# Mutating an antibody Fv against a Flavobacteriaceae lipocalin

The target, a lipocalin family protein from Flavobacteriaceae: MKKLILLLTAVTLTFTSCSSDDDNPPIQEVEEDAFVGVWSLSKALLNDNELPIDDCDVQSNFTIKSNGTFVESSYTTTAAGTCESDFADAGTWENLGNNTYKLKYDADEDGDTYQEDVAVNTESFSIFYDDPYIYVFTKN

The starting Fv, with its heavy and light chains each numbered sequentially: VH: EVQLQQSGAELVKPGASVKLSCKASGYTFTDYSMHWVKQRPGRGLEWIGRINPKKGSKKYNLKFKSKATLTVDKPSSTAYMQLSSLTSEDSAVYYCARDDPDLLLAFAYWGQGTTLTVSS VL: QAVVTQESALTTSPGETVTLTCRSSTGAVAANHFPNWVQEKPRHLFTGLIGGTSNRLPGVPARFSGSLIGNKAALTITGAQTEDEAIYFCALPLVFRWVFGGGTKLTVL

Modelled complex:
């Protein structure tokens, strides 16, 4: 074996082929999950009827990151008329297949978690934090 | 009969925190969202936020996002609101109110209110 | 931010019909705004009345009705009674929050 090697022969070969060029591990063709990106609020519904929505509300978004995490940022108009970030929540996401994704929020201070599965249709998804409310987010 | 029984009056010093409770009975606690509302004399009603006991989701009025924390205890059918860093501006009566989504009514059934007095 | 405006006070008499209104600073109140109406009686006694413009909570007397009139939500009491003397609040939903009107004090003399 030593001769390993075997080592000699095979390996050199490997050097040629593996280093090779081909290498490109590429990952080049590794497509980033289509869920990754920024999704902005485009509609809010109460019992299937659209609520009024302003220019500040549409800045509210999910930022879905390639590392399996997300941040949800909410924006609202203050009493002074300025648009400010209301809160941000964070969590993890997972591709469940069939254009369905799990959003799992980080635990609150009492250790309770929230999660919801969302279906991505074309370039939007709906999330249902609170029946009968529905919030529609559209990819930027 | 839907009933919301709130905790008793509180007298606290500035800078403290307080946790107000709202015990629900007469319905399935996790089927409805709970809202919290502030009332000061001459200032009308202010919506503080809501919590969905089943899903755990919460939404807050921006004015209260760093002041109030909404939680629930499902086994006891009790909603809580913690108010932190109290000042005299927090002196008010605080209510819990349960929704009725079939009627599109966010404030269907109300607790009796808890009076909070913040005094040095 | 949206401001919800109500009459500060109204006076009526037993048996009369009175209408309270609720206006939004952002425009007309339409069916998709789902106005809510709430009653406050003495000793902090709050009761839901109407949701979704016109949906009466069970147990609320039929003399209370909700509607849209012009650009406003309206609460009408048909045949007012002395026990209807109270403060009435409307509330409108926005994205992620609710805004209450200032309340209307109804006096029944």
């Amino acid at each position: 074996m030593k001769k390993l090697i075997l080592l000699l022969t095979a390996v050199t070969l490997t050097f040629t082929s593996c280093s090779s060029d081909d290498d490109n591990p590429p990952i080049q063709e590794v497509e980033e999950d289509a869920f990754v990106g920024v999704w902005s609020l485009s509609k809010a519904l109460l019992n299937d009827n659209e609520l009024p929505i302003d220019d500040c509300d549409v800045q509210s978004n999910f930022t879905i990151k390639s590392n399996g995490t997300f941040v949800e940022s909410s924006y609202t108009t203050t009493a002074a008329g300025t648009c400010e970030s209301d809160f941000a929540d964070a969590g993890t996401w997972e591709n469940l297949g069939n254009n369905t994704y799990k959003l799992k929020y980080d635990a609150d201070e009492d250790g309770d978690t929230y999660q919801e599965d969302v279906a991505v249709n074309t370039e939007s998804f709906s999330i249902f934090y609170d029946d009968p409310y529905i919030y529609v987010f559209t990819k930027n | 009969e839907v009933q919301l029984q709130q905790s008793g009056a509180e007298l606290v010093k500035p800078g403290a925190s307080v946790k107000l409770s709202c015990k629900a009975s007469g319905y399935t606690f996790t089927d409805y969202s709970m809202h919290w509302v502030k009332q000061r004399p001459g200032r009308g009603l202010e919506w503080i936020g809501r919590i969905n006991p089943k899903k755990g989701s919460k939404k807050y009025n921006l004015k209260f996002k760093s002041k109030a924390t909404l939680t629930v205890d499902k086994p006891s059918s009790t909603a809580y609101m913690q108010l932190s860093s109290l000042t005299s501006e927090d002196s008010a009566v605080y209510y819990c109110a349960r929704d009725d989504p079939d009627l599109l009514l966010a404030f269907a059934y109300w607790g009796q209110g808890t009076t909070l007095t913040v005094s040095s | 931010q949206a401001v919800v405006t109500q009459e500060s006070a109204l006076t009526t008499s037993p048996g009369e019909t009175v209408t309270l209104t609720c206006r939004s600073s952002t425009g007309a109140v339409a069916a998709n705004h789902f106005p809510n109406w709430v009653q406050e009686k003495p000793r902090h006694l709050f009761t839901g009345l109407i949701g979704g413009t016109s949906n009466r909570l069970p147990g609320v007397p039929a003399r209370f009705s909700g509607s849209l009139i012009g650009n406003k939500a309206a609460l009408t009491i048909t045949g007012a009674q002395t026990e209807d003397e109270a403060i009435y609040f409307c509330a409108l939903p926005l994205v992620f929050r609710w805004v209450f009107g200032g309340g209307t004090k109804l006096t029944v003399l």

All structures and binding effects here are computed predictions, not measurements.

## 1. Heavy Lys59Asp

Heavy Lys59 in CDR-H2 forms a salt bridge with target Glu72 and rests against Tyr129. What does aspartate do here?

Prediction: The mutant is a poorer predicted binder. Asp59 makes no lasting contact, probably because reversing the charge turns attraction to Glu72 into repulsion.

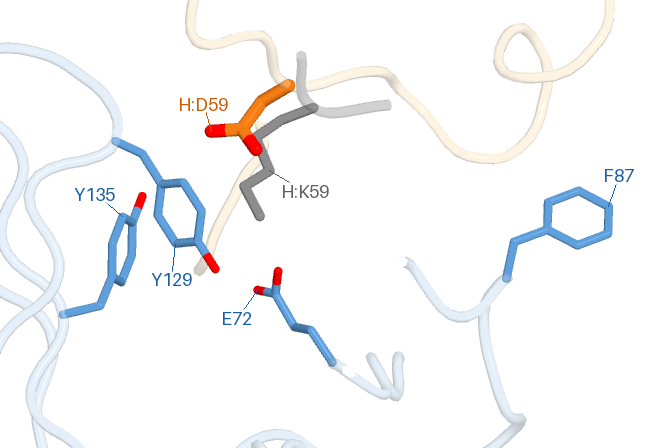
Heavy Lys59Asp, old side chain gray and new orange, with target Glu72 and Tyr129 in blue. In every panel, a dashed line is a polar contact in that particular model; the text goes by what most predictions agree on, which may be fewer bonds.

## 2. Light Val95Pro

Light Val95 in CDR-L3 touches target Ala44, Ile53 and Asp57. How does proline compare?

Prediction: Predicted binding is essentially unchanged, so valine stays. Proline loses Ile53, while the light Phe96 backbone gains a hydrogen bond to target Tyr135, perhaps an even trade.

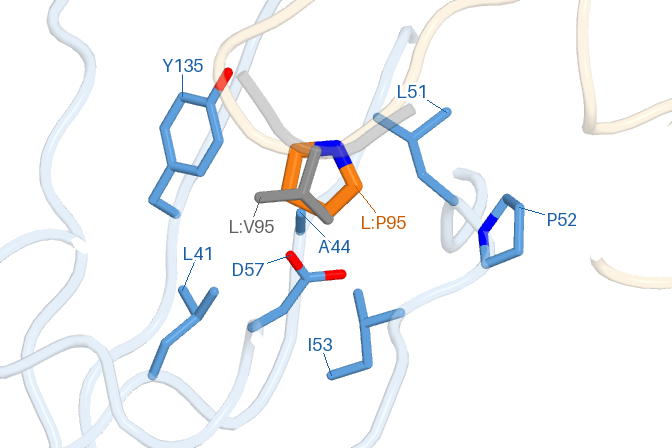
Light Val95Pro with target Ala44, Ile53, Asp57 and Tyr135.

## 3. Heavy Leu104Ser

Heavy Leu104 in CDR-H3 leans on target Asn47. What if it becomes a small, polar serine?

Prediction: There is no clear predicted gain or loss, and leucine is kept. Ser104 hydrogen-bonds to Asn47, which seems to accept either kind of partner.

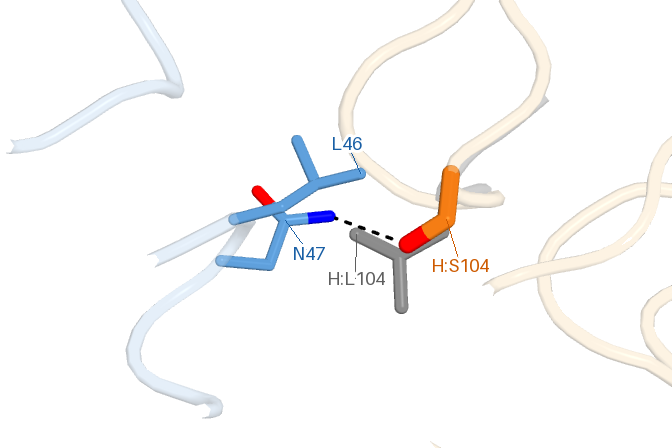
Heavy Leu104Ser with target Leu46 and Asn47.

## 4. Light Asn32Lys

Light Asn32 in CDR-L1 contacts target Asn49 and hydrogen-bonds to the Glu50 backbone. How does lysine fare?

Prediction: The mutation is predicted to diminish binding. Lys32 only grazes target Glu50, Leu51 and Pro52. A nearby acid apparently cannot make up for losing the short amide's backbone bond.

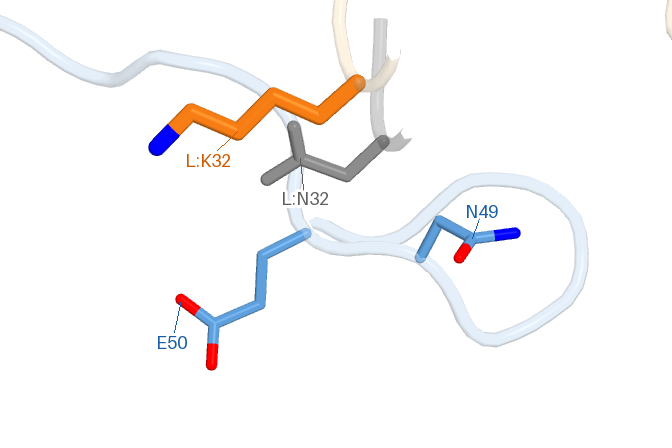
Light Asn32Lys with target Asn49 and Glu50.

## 5. Heavy Arg50Gln

Heavy Arg50 in CDR-H2 lies against target Asp130 in a salt bridge. What happens with glutamine?

Prediction: Predicted binding is sharply reduced. The complex cannot be modelled reliably, but a shorter, neutral side chain would give up the charge pairing.

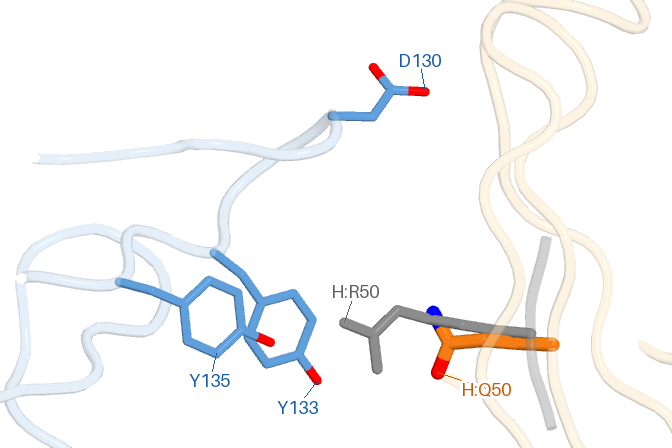
Heavy Arg50Gln with target Asp130, Tyr133 and Tyr135.

## 6. Light Pro93Val

Light Pro93 in CDR-L3 sits against target Leu46 and Leu51. What is the effect of valine?

Prediction: This is a large predicted loss, and the binding arrangement becomes uncertain. Valine is also nonpolar, so proline's ring shape or backbone constraint probably matters.

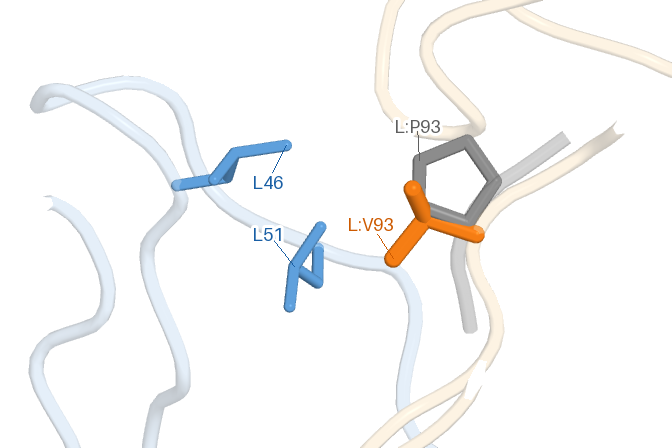
Light Pro93Val with target Leu46 and Leu51.

## 7. Heavy Asn52Lys

Heavy Asn52 in CDR-H2 hydrogen-bonds to target Asp130. What does a positively charged lysine do?

Prediction: It is predicted to destabilize the complex severely. No dependable structure emerges; lysine may be too long for the space, despite its complementary charge.

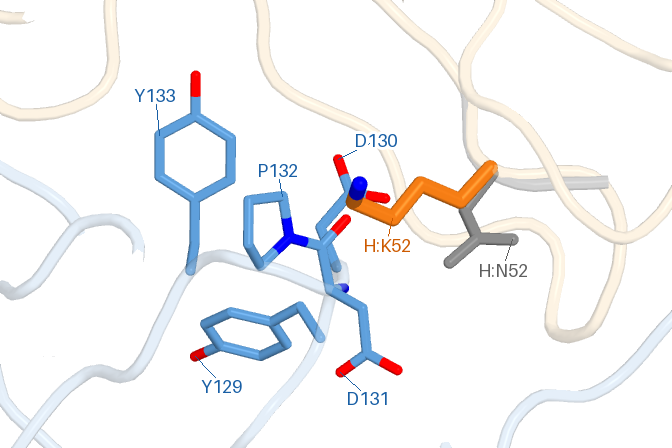
Heavy Asn52Lys overlaid on the earlier design's pose, with target Tyr129, Asp130 and Asp131.

## 8. Heavy Gly56Asn

Heavy Gly56 in CDR-H2 just brushes target Tyr114. What follows from adding an asparagine side chain?

Prediction: The mutation is predicted to boost binding greatly, and this mutant replaces the starting Fv as the working design. Asn56 hydrogen-bonds to target Asp108. The benefit likely comes from reaching an acidic loop that glycine has no side chain to engage.

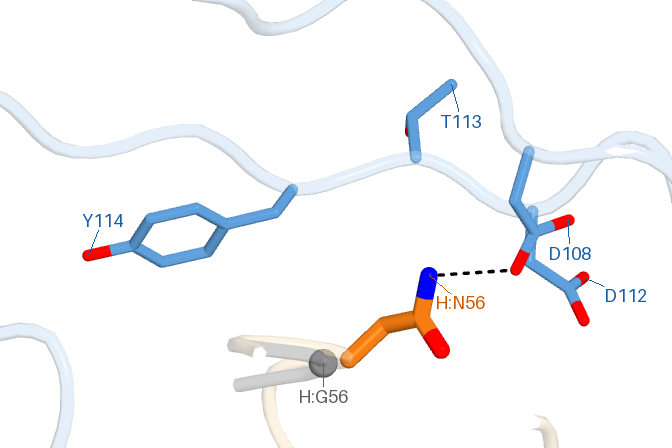
Heavy Gly56Asn with target Asp108, Asp112 and Tyr114.

## 9. Heavy Pro101Lys

Heavy Pro101 in CDR-H3 makes only glancing contact with target Pro132. How does lysine compare?

Prediction: Predicted binding is improved, and the mutation joins the working design. Lys101 forms a salt bridge with target Asp130 and hydrogen-bonds to the Asp131 backbone, so its length and charge appear to suit this acidic pair. Elsewhere, heavy Lys55 gains a salt bridge to target Glu116.

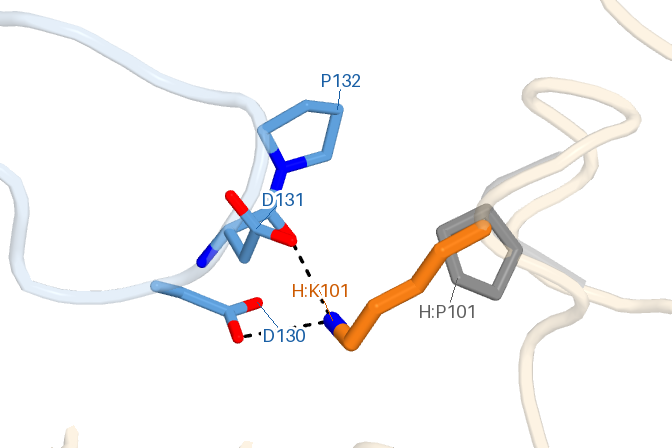
Heavy Pro101Lys with target Asp130, Asp131 and Pro132.

## 10. Light Phe96Asn

In the working design, light Phe96 in CDR-L3 rests on target Tyr129 and Tyr135. What if asparagine takes its place?

Prediction: The mutant is a much poorer predicted binder. Asn96 merely skims the target, the Fv shifts, and heavy Ser33 and Asn52 lose their hydrogen bonds to target Asp130. The aromatic ring probably helps seat both chains.

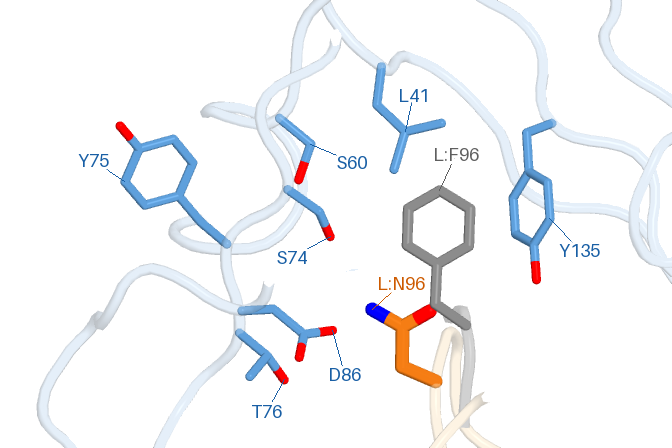
Light Phe96Asn with target Leu41, Ser74, Thr76 and Tyr135.

## 11. Light Pro93Trp

Light Pro93 still contacts target Leu46 and Leu51. How does tryptophan fare against these leucines?

Prediction: Tryptophan is predicted to diminish binding greatly, leaving no trustworthy model of the contacts. As with valine, hydrophobicity alone seems unable to replace proline's geometry.

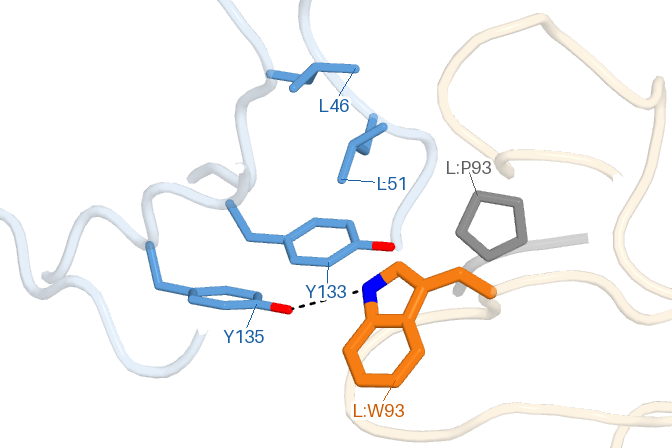
Light Pro93Trp with target Leu46, Leu51, Tyr133 and Tyr135.

## 12. Light Phe34Tyr

Light Phe34 in CDR-L1 touches target Leu46, Asn47 and Asn49. What does tyrosine's hydroxyl do?

Prediction: Predicted binding stays about level, and phenylalanine remains. Tyr34 hydrogen-bonds to Asn49 and the Leu46 backbone but leaves Asn47, and light Asn32 loses its contact with Asn49. These changes may cancel.

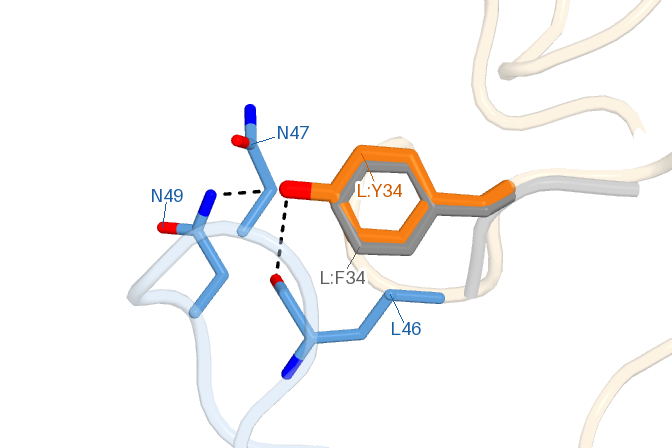
Light Phe34Tyr with target Leu46, Asn47 and Asn49.

## 13. Light Val95Asn

Light Val95 now lies against target Ile53 and Asp57. What happens with the similarly sized asparagine?

Prediction: A large predicted loss follows, and the Fv cannot be placed with confidence. Burying a polar amide beside the target's nonpolar side chains may be costly.

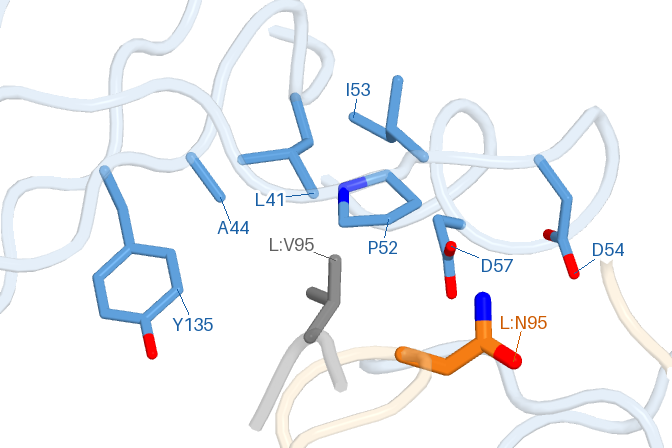
Light Val95Asn overlaid on the earlier design's pose, with target Ala44, Ile53 and Asp57.

## 14. Light Val95Pro

With light Val95 touching target Ile53 and Asp57, what does proline do in the current working design?

Prediction: This time it is predicted to stabilize the complex, and it is carried forward. Pro95 meets target Ala44 and Asp57, while light Leu94 gains contact with target Pro52 and light Phe96 with target Leu41. Proline may settle the loop, though the contacts do not explain why the gain appears only after the heavy-chain mutations.

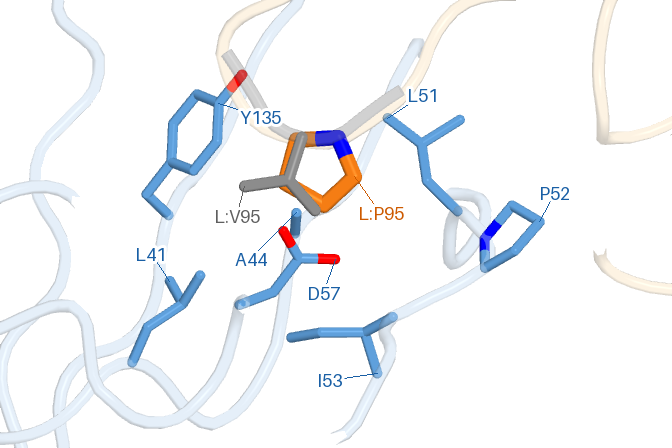
Light Val95Pro with target Leu41, Ala44, Pro52 and Asp57.

## 15. Heavy Ser57Leu

Heavy Ser57 in CDR-H2 touches target Tyr114 and Tyr129 and hydrogen-bonds to the latter's backbone. How does leucine compare?

Prediction: Predicted binding is greatly reduced. Leu57 keeps both tyrosines but loses the hydrogen bond, and the Fv shifts, breaking contacts with target Asp108 and Glu116. The site probably needs something small and polar.

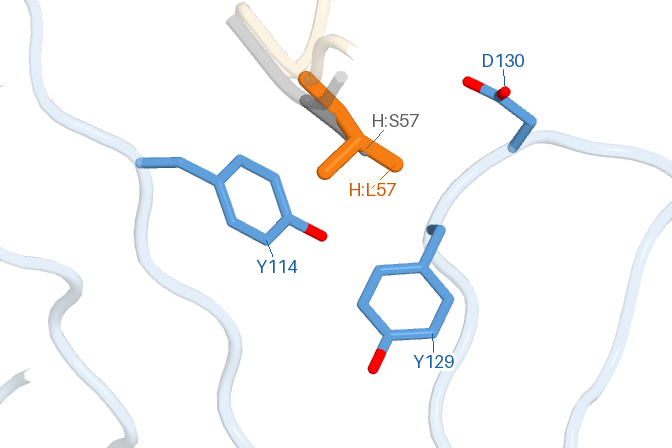
Heavy Ser57Leu with target Tyr114 and Tyr129.

## 16. Heavy Asn52Lys

Heavy Asn52 retains its hydrogen bond to target Asp130. What is lysine's effect in the current working design?

Prediction: Again the mutant is a far poorer predicted binder. Lys52 touches Asp130 without a hydrogen bond or salt bridge, and heavy Arg50, Ser57 and Lys58 lose close contacts, which suggests crowding.

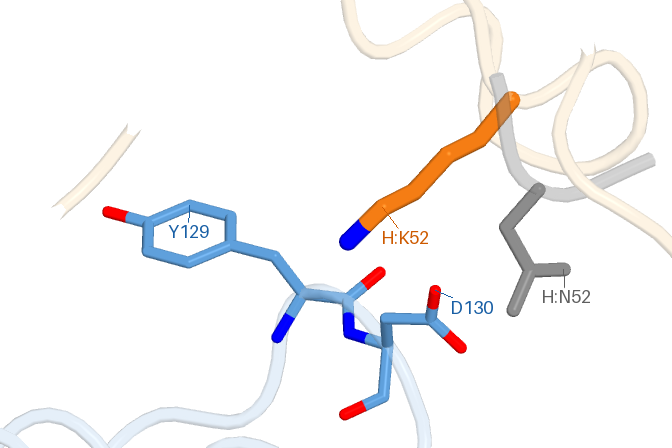
Heavy Asn52Lys with target Tyr129 and Asp130.

## 17. Heavy Asn56Tyr

Heavy Asn56 hydrogen-bonds to target Asp108. What if it becomes tyrosine?

Prediction: Predicted binding is roughly unchanged, so asparagine stays. Tyr56 rests on target Asp112 and Thr113 instead, while heavy Lys58 pairs with target Glu109 and heavy Thr71 hydrogen-bonds to target Asp110. This loop can apparently be held in more than one way.

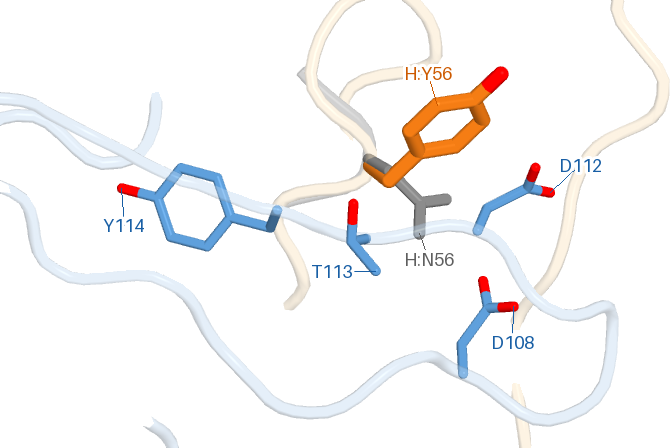
Heavy Asn56Tyr with target Asp108, Asp112 and Thr113.

## The final design

The best design combines heavy Gly56Asn, heavy Pro101Lys and light Val95Pro, and is a far better predicted binder than the starting Fv.

Its sequence: VH: EVQLQQSGAELVKPGASVKLSCKASGYTFTDYSMHWVKQRPGRGLEWIGRINPKKNSKKYNLKFKSKATLTVDKPSSTAYMQLSSLTSEDSAVYYCARDDKDLLLAFAYWGQGTTLTVSS VL: QAVVTQESALTTSPGETVTLTCRSSTGAVAANHFPNWVQEKPRHLFTGLIGGTSNRLPGVPARFSGSLIGNKAALTITGAQTEDEAIYFCALPLPFRWVFGGGTKLTVL

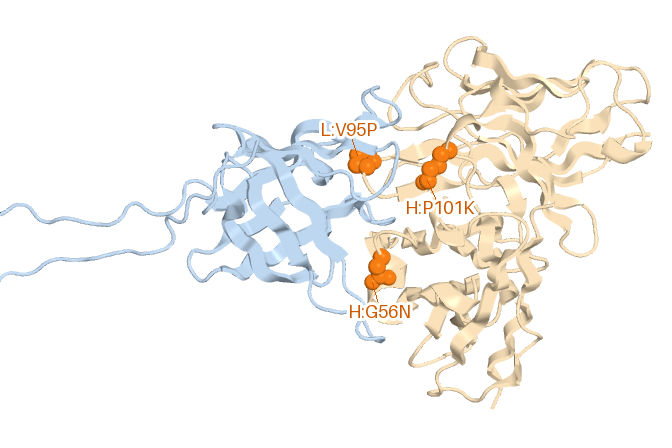
The final complex, target pale blue and binder pale orange, with the mutated side chains as orange spheres.

## What this target wants from a binder

On the heavy chain, the predictions favor well-placed positive charges and hydrogen bond donors facing the target's acids. Target Asp130 is central, met by heavy Arg50 and Lys101 and the shorter, polar Ser33 and Asn52. Heavy Lys59 pairs with target Glu72, and a small serine at heavy 57 reaches the target Tyr129 backbone. At heavy 56, either asparagine or tyrosine can engage the target loop from Asp108 to Thr113.

On the light chain, the predictions favor a close, largely nonpolar fit: proline at 93 against target Leu46 and Leu51, proline at 95 once the heavy-chain mutations are present, and aromatic rings at 34 and 96. Asparagine is preferred to lysine at light 32.

The predictions argue against removing the positive charge at heavy 50 or reversing it at 59, enlarging heavy 52 or 57, replacing light Pro93, and putting a polar amide at light 95 or 96. Even on this acidic target, an added lysine is expected to help only where its length fits.